The binder covered a mixed surface on bacterial enterobactin synthase component D, where helices bearing leucines and aromatic rings lay beside polar strands and loops rich in charged side chains. The starting design was a three-helix minibinder of 64 residues.

Target sequence: MTYEQLFGLFPDPSVYVLTSAVGDAALTYISEREAASIVDAVPKRRREFATARALAREGLERFFDLHDFNLLNDKNRAPIWPQGITGSLSHSSTRAWVALVDATYGTIGIDGENRNGLERRLWHLTLCDEEMAYLETLNTSIQERRALVIFSAKEALYKAQFPWTQRFVDFKAVQIRLDEGGSLQCILQKDISPLQSGFVARGRWSDETEVLTTVSIPSLSSMA

Starting binder sequence: MDELYRDLEEFLEEIVKILRDEGADQDEIEDYLRAFFAVAENFFEDHGFSPEELEEIMRKVLSR

Backbone model:
């Protein structure tokens, strides 16, 4: 299976990121246990799932010397990463991404999108007022594309926060702030125990062929 | 005992309530939810939701 490593997608260089094109080759690499959840899935979904799982298997072998690991989901649909390792998966119709890090770091999220933008009609129920005000300052030709970046960052935050809260986070309960240099902040607008209102998670964004966003939440012990 | 399924269902129920309070009819709400699922499709697939499960949730929240 052909893949590549990406760099500079997380503020911390200890986070490993791999990416690969979605394809049929990955279907021969996943285990029967991993494939059980997609036995009834259409071919497109099987390829996307298999590519992400094969990519995760490759990253675990290459960066952590962990072989033949079956990456299954728990009852809340979150991947069960090996002890001592945490990660995040994402895919679009054309690519998959995996991010992996030593679990003592904290938690991470990654999101990739190959859509053109987030339609304006979705804004008032998925974006907070500050985000919509920010978008209105931009050239109208890029507003929906930039809104997609914000939405993608919320999906990356969801993945990073889930190990802490075990909860679905309302999109409007998070404010994303984008910096033109490629950094981002996710600011919680309400308590989502054990995370409190005003908590800030940090990450990066890029808007080239695909939208890519990352979020990390360092462990409190690692921050002391 | 699928906590994420339940949480998603509750989130979409609140969206439907807000849209109804704003005067949207059933067809408008369904079109909104389909647009939302389209933009979030890959996210839900990464978390093991099937298209059938997403359709099931949508139909549940649209019913009264």
């Amino acid at each position: 299976m052909t893949y590549e490593q990406l760099f500079g997608l997380f503020p911390d260089p200890s986070v490993y990121v791999l990416t690969s094109a979605v394809g049929d080759a990955a279907l021969t690499y996943i285990s029967e246990r991993e494939a059980a959840s997609i036995v009834d899935a259409v071919p497109k979904r099987r390829r996307e799932f298999a590519t992400a799982r094969a990519l995760a298997r490759e990253g675990l072998e290459r960066f952590f010397d962990l072989h033949d690991f079956n990456l299954l989901n728990d009852k809340n649909r979150a991947p069960i990463w090996p002890q001592g390792i945490t990660g995040s998966l994402s895919h679009s119709s054309t690519r998959a991404w995996v991010a992996l890090v030593d679990a003592t770091y904290g938690t991470i999220g990654i999101d990739g999108e190959n859509r053109n933008g987030l339609e304006r009609r979705l804004w008032h129920l998925t974006l907070c007022d500050e985000e919509m005000a920010y978008l209105e300052t931009l050239n109208t030709s890029i507003q929906e594309r930039r809104a997609l970046v914000i939405f993608s960052a919320k999906e990356a935050l969801y993945k990073a926060q889930f190990p802490w809260t075990q909860r679905f986070v309302d999109f409007k309960a998070v404010q994303i702030r984008l910096d033109e240099g490629g950094s981002l902040q996710c600011i919680l607008q309400k308590d989502i125990s054990p995370l409190q209102s005003g908590f800030v998670a940090r990450g990066r964004w890029s808007d080239e062929t695909e939208v890519l966003t990352t979020v990390s939440i360092p462990s409190l012990s690692s921050m002391a | 005992m699928d906590e994420l399924y339940r949480d998603l269902e509750e989130f979409l129920e609140e969206i439907v309530k807000i849209l109804r309070d704003e005067g949207a009819d059933q067809d408008e709400i369904e079109d909104y939810l389909r647009a939302f699922f389209a933009v979030a499709e890959n996210f839900f697939e990464d978390h093991g939701f099937s298209p059938e499960e997403l359709e099931e949730i949508m139909r549940k929240v649209l019913s009264r």

All structures and binding outcomes here came from computation, and none was measured. Each variant was made from, and compared with, the best design so far, called the baseline. Mutations always refer to the binder.

## Variant 1: D31Y/D46H

D31Y/D46H was predicted to lose affinity. On binder helix 2, Tyr31 replaced a salt bridge to target Arg121 with packing and a hydrogen bond. Asp46 had hydrogen-bonded to target His91 and paired with Lys159, whereas His46 only grazed the surface. Removing both carboxylates from basic partners may explain the loss.

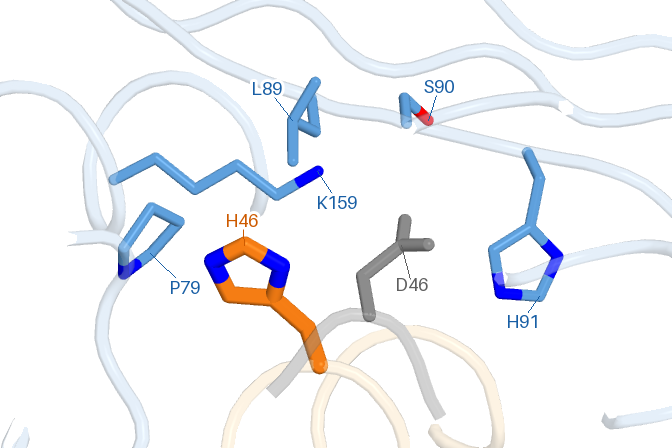
D46H near target His91 and Lys159, with the old side chain gray, the new one orange and target residues blue. Only one of the repeated predictions is pictured each time, with dashes for its possible hydrogen bonds; the text counts only contacts that most of the models share.

## Variant 2: D31Q/A35V

The modelled interaction suffered with D31Q/A35V. Gln31 gave up the salt bridge to target Arg121, while Val35 touched Arg121 as well as Leu122. Binder Ile18, Glu22 and Tyr32 lost contacts nearby, suggesting that the branched valine, which suits helices less than alanine, may have shifted the packing.

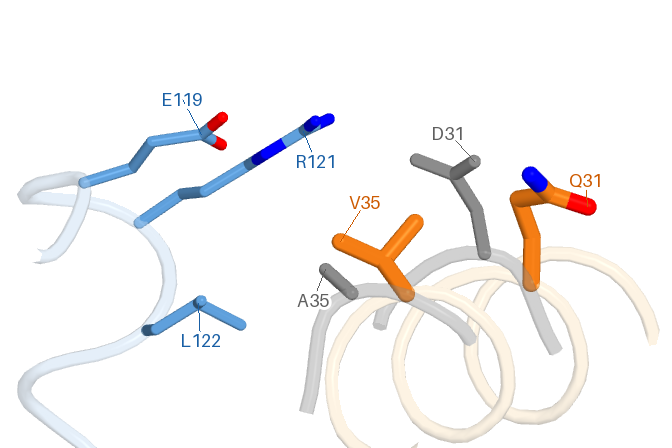
A35V and D31Q beside target Glu119, Arg121 and Leu122.

## Variant 3: E22N/V39I/N42L

E22N/V39I/N42L was predicted to associate far less readily than the baseline. Asn22, on helix 1, lost the hydrogen bond to target His124, and Leu42 could not reproduce the one to His91. The larger Ile39 reached target Leu122, but binder Phe36 left target Phe151. Lost polar contacts and crowding may both have contributed.

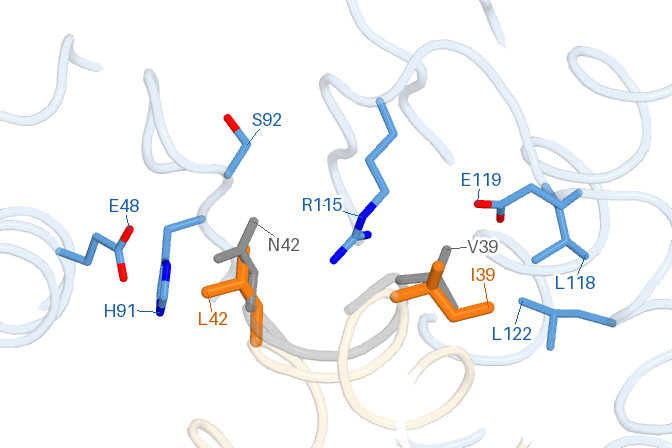
V39I and N42L near target His91, Ser92, Arg115 and Leu118.

## Variant 4: M1D/A35P

With M1D/A35P, computed recognition of the target was much poorer. Position 1 made no lasting contact before or after. Pro35 still met target Leu122, but proline lacks a backbone amide hydrogen and probably distorted helix 2. Consistent with this, binder Asp31 and Tyr32 lost contacts with target Arg121 and Leu122, respectively.

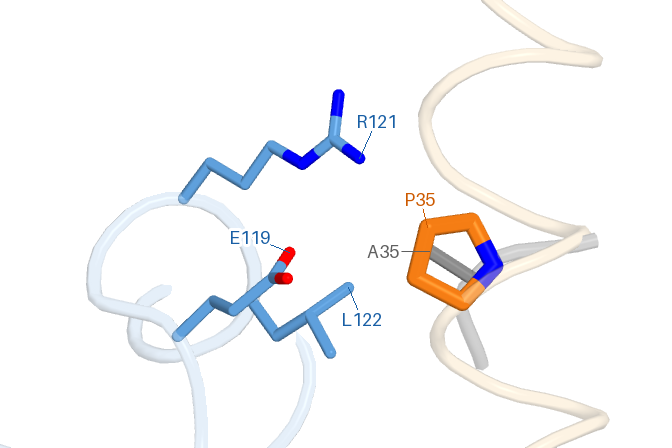
A35P beside target Glu119, Arg121 and Leu122.

## Variant 5: D7S/E22A/F36N

D7S/E22A/F36N was predicted to make a far looser binder, and no reliable bound arrangement emerged. The mutations removed the side chains behind Asp7's salt bridge to target Arg167, Glu22's hydrogen bond to His124, and Phe36's packing against Thr126, Phe151 and Phe171. Their separate costs could not be resolved.

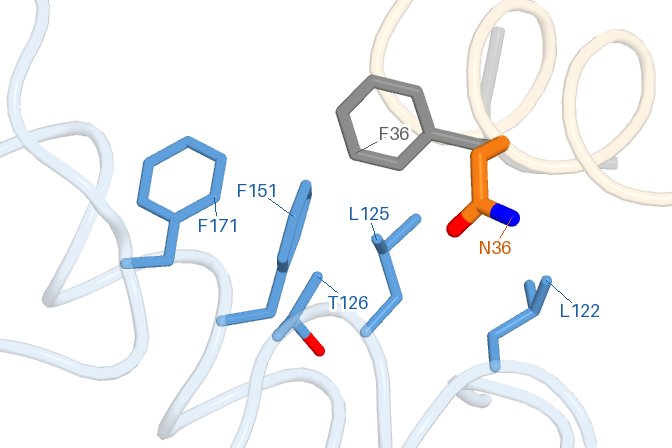
F36N with target Thr126, Phe151 and Phe171.

## Variant 6: I18Q/H47M/R59Q

I18Q/H47M/R59Q gave a predicted gain in affinity and became the baseline. Gln18 lay against target Leu125 as isoleucine had, and position 59, on helix 3, stayed out of contact. Met47 kept the packing on target Tyr158 but left Lys159. A flexible, nonpolar methionine may suit that ring, although the contacts offered no clear explanation.

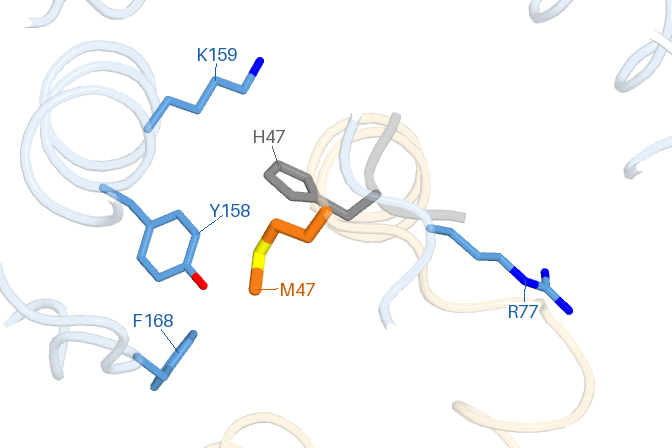
H47M near target Tyr158 and Lys159.

## Variant 7: E22Y/N42K

E22Y/N42K probably lowered affinity, according to the prediction. Lys42 still bonded to target His91, through its backbone, and added salt bridges to Asp111, Glu113 and Glu155. However, Tyr22 lost the bond to target His124, and binder Gln18 and Leu19 left Leu125. The new ion pairs, which are costly to desolvate, apparently failed to compensate.

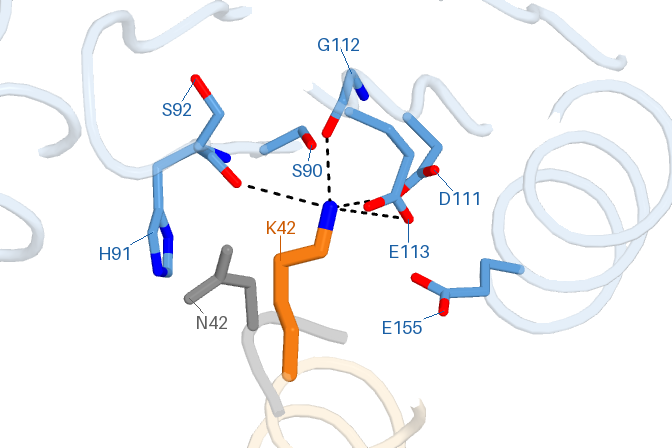
N42K among target His91, Asp111, Glu113 and Glu155.

## Variant 8: D31N/F43D

The predicted interaction was essentially unaffected by D31N/F43D. Asn31 gave up the salt bridge to target Arg121. Phe43 had rested on target Glu155, Tyr158 and Lys159, whereas Asp43 sat close to the like charges of Asp111, Glu113 and Glu155. The contacts did not explain why this was tolerated.

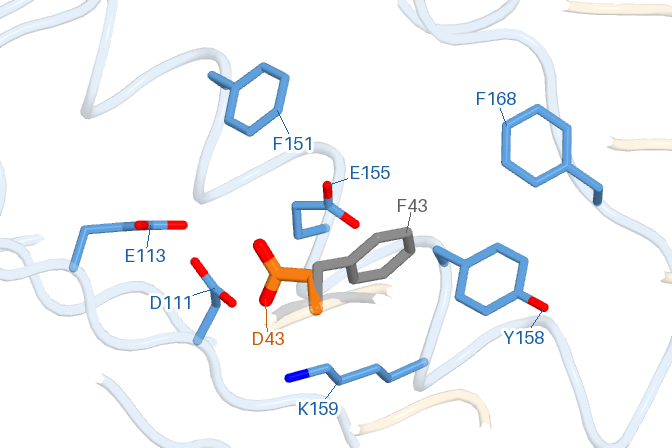
F43D near target Asp111, Glu113, Glu155 and Tyr158.

## Variant 9: F11K/A40I/F43E

F11K/A40I/F43E associated far less readily in the model. Lys11, on helix 1, lost phenylalanine's contact with target Phe171. The bulkier Ile40 reached Phe171 as well as Phe151, while binder Phe36 lost Phe151. Glu43 paired with target Lys159 but faced acidic neighbors. Since Asp43 had been tolerated, disruption of the aromatic patch seemed the likelier cause.

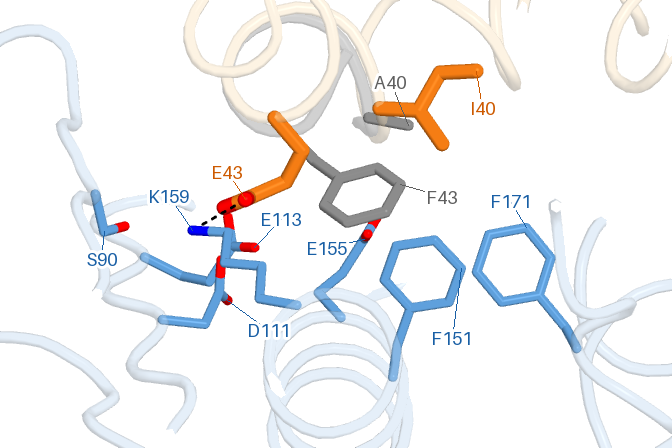
F43E and A40I near target Phe151, Glu155, Lys159 and Phe171.

## Variant 10: F11L/L19V

Predicted recognition remained intact with F11L/L19V, and the baseline was kept. Leu11 retained target Phe171 but no longer reached Phe168 or Asp170, and Val19 still touched Leu125. Smaller hydrophobic side chains apparently sufficed at these helix 1 positions.

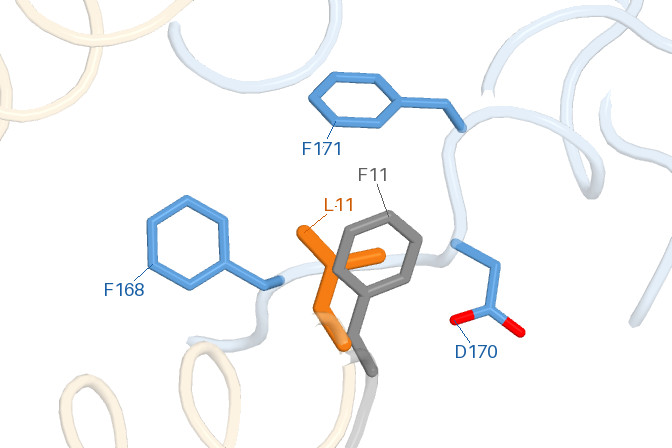
F11L beside target Phe168, Asp170 and Phe171.

## Variant 11: Y32F/F36H/E41A

Y32F/F36H/E41A was expected to bind more loosely. Phe32 preserved the packing on target Leu122 and Leu125, and position 41 had no persistent partner either way. His36 kept target Phe171 but lost Thr126 and Phe151, suggesting that a smaller, polar ring filled this hydrophobic site poorly.

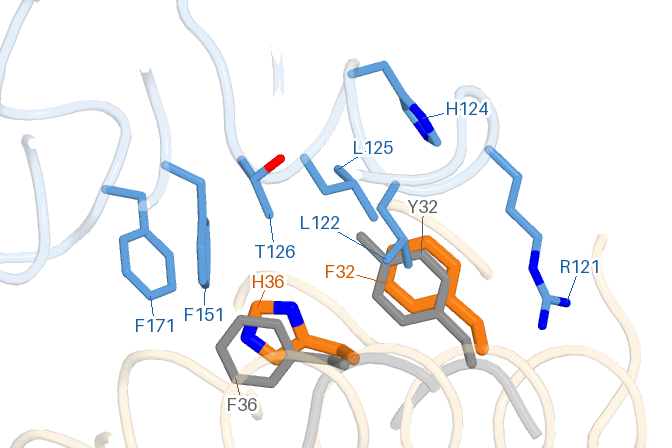
Y32F and F36H against target Leu122, Leu125, Phe151 and Phe171.

## Variant 12: Y32M/A35W/F36I

Y32M/A35W/F36I made little apparent difference to predicted affinity and was not retained. Met32 kept only target Leu125, and Ile36 moved from the aromatic patch to that same leucine. Trp35 spread over target Glu119, Arg121 and Leu122, which alanine had scarcely reached, and may have offset the lost packing.

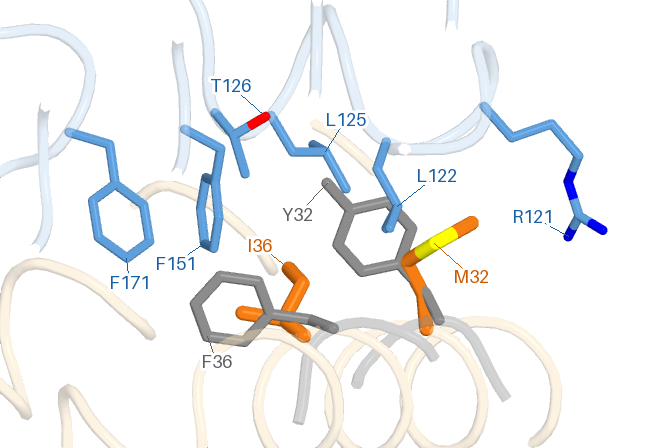
Y32M and F36I near target Leu122, Leu125, Phe151 and Phe171.

## Variant 13: A40N/N42G/E45L

A40N/N42G/E45L probably cost affinity in the model. Binder positions 42 and 45 both lost their hydrogen bonds to target His91, and glycine may also have weakened helix 2. Asn40 placed a polar amide against target Phe151, with which binder Phe36 again lost contact.

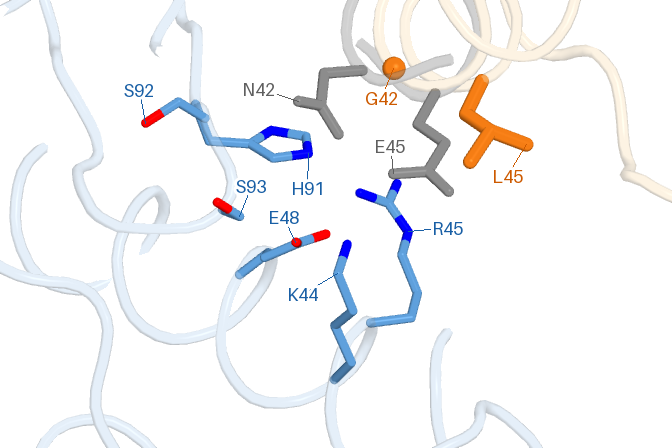
E45L and N42G near target Arg45, Glu48 and His91.

## Variant 14: L4P/V39A

The computed interaction benefited from L4P/V39A, which became the baseline. Pro4 exchanged leucine's contact with target Phe168 for Asn76 and Phe162. It lay at the start of helix 1, where proline is easily accommodated. Ala39 kept target Phe151 but shed packing on Arg115 and Leu118, perhaps letting helix 2 settle more comfortably. Neither mutation was tested alone.

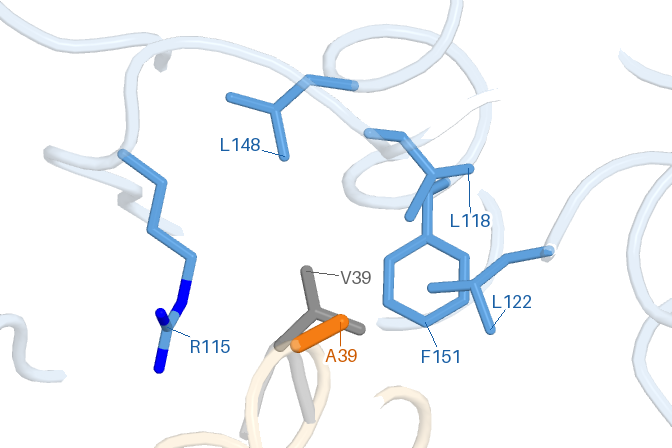
V39A beside target Arg115, Leu118 and Phe151.

## Variant 15: D7E/E45D

D7E/E45D was predicted to associate as readily as the baseline, which was kept. Glu7 preserved the salt bridge to target Arg167 and the hydrogen bond to the Phe168 backbone. Asp45 still bonded to target His91 and formed a salt bridge with target Arg45. Either length of acidic side chain seemed acceptable.

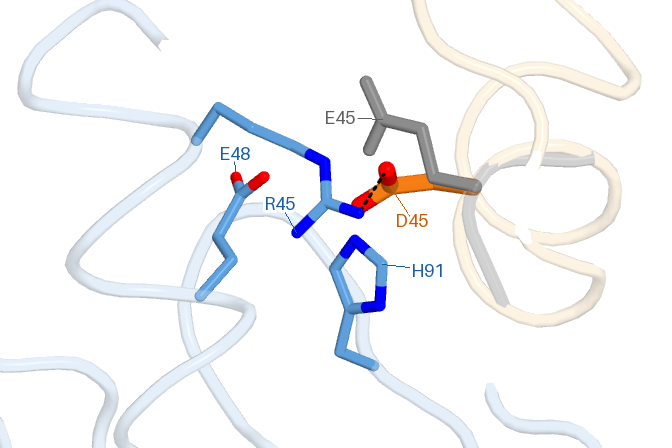
E45D among target Arg45, Glu48 and His91.

## Variant 16: E3Q/E9L

With E3Q/E9L, predicted recognition was better, and this variant became the baseline. Like glutamate, Gln3 only brushed target Asn76, Gln166 and Arg167, and position 9 remained out of contact. Elsewhere, binder Pro4, Asp46 and Met47 gained packing on target Arg77, Lys159 and Phe162, respectively, while Asp31 lost its salt bridge. The benefit may have been indirect, through helix 1 stability or reduced negative charge.

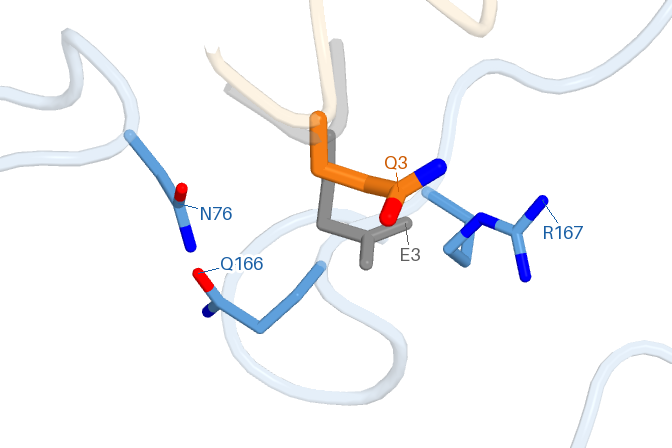
E3Q near target Asn76, Gln166 and Arg167.

## Variant 17: I15V/E45Q/E53D

I15V/E45Q/E53D was predicted to bind neither more tightly nor more loosely, so the baseline stood. Val15 largely withdrew from target Leu125, and Asp53, on helix 3, kept the salt bridge to Arg77. Gln45 still bonded to target His91 but gave up both attraction to target Arg45 and repulsion from Glu48, effects that may have cancelled.

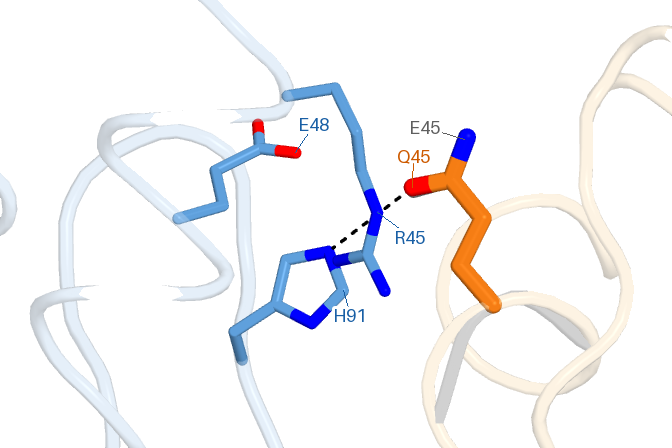
E45Q with target Arg45, Glu48 and His91.

## Variant 18: E45Q/E53D

E45Q/E53D also left predicted affinity about level with the baseline and was not adopted. Asp53 again paired with target Arg77, while Gln45 rested on target Arg45 without bonding to His91. Comparison with the preceding variant suggested that I15V itself mattered little.

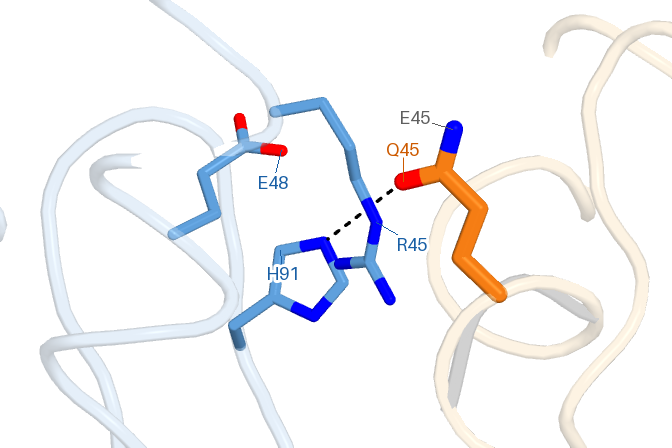
E45Q beside target Arg45, Glu48 and His91.

## The final design

The best design was variant 16, which carried E3Q/L4P/E9L/I18Q/V39A/H47M/R59Q. It was predicted to bind far better than the starting design, with a confidently modelled interface.

Final binder sequence: MDQPYRDLLEFLEEIVKQLRDEGADQDEIEDYLRAFFAAAENFFEDMGFSPEELEEIMQKVLSR

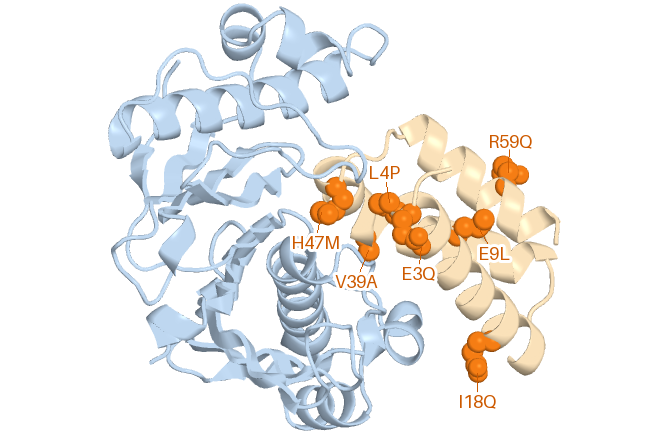
The final complex, with the target pale blue, the binder pale orange and side chains differing from the start as orange spheres.

Because mutations came in groups, the preferences at individual positions remained inferences. The predictions favored hydrophobic cover for target Leu122, Leu125, Phe151, Phe168 and Phe171. Binder Phe11, Leu19, Tyr32 and Phe36 supplied much of it, with alanines at 39 and 40 close against target Phe151. Aliphatic replacements were tolerated at 11 and 19, and at 32 and 36 when accompanied by Trp35. Pro4 near the target's Asn76 loop and Met47 against target Tyr158 each belonged to a favored combination.

Around this core, the predictions favored keeping polar partners: an acid at binder position 7 for target Arg167, an acid at 53 for Arg77, Glu22 for His124, Asn42 for His91, and Asp46 for both His91 and Lys159. Binder positions 31, 43 and 45 were more permissive, each accepting a change of charge in at least one variant.

The predictions argued against proline within helix 2, polar residues at binder positions 11 and 36, extra bulk at 39 and 40, and giving up the hydrogen bonds from Glu22, Asn42 or Asp46, even where new salt bridges formed instead.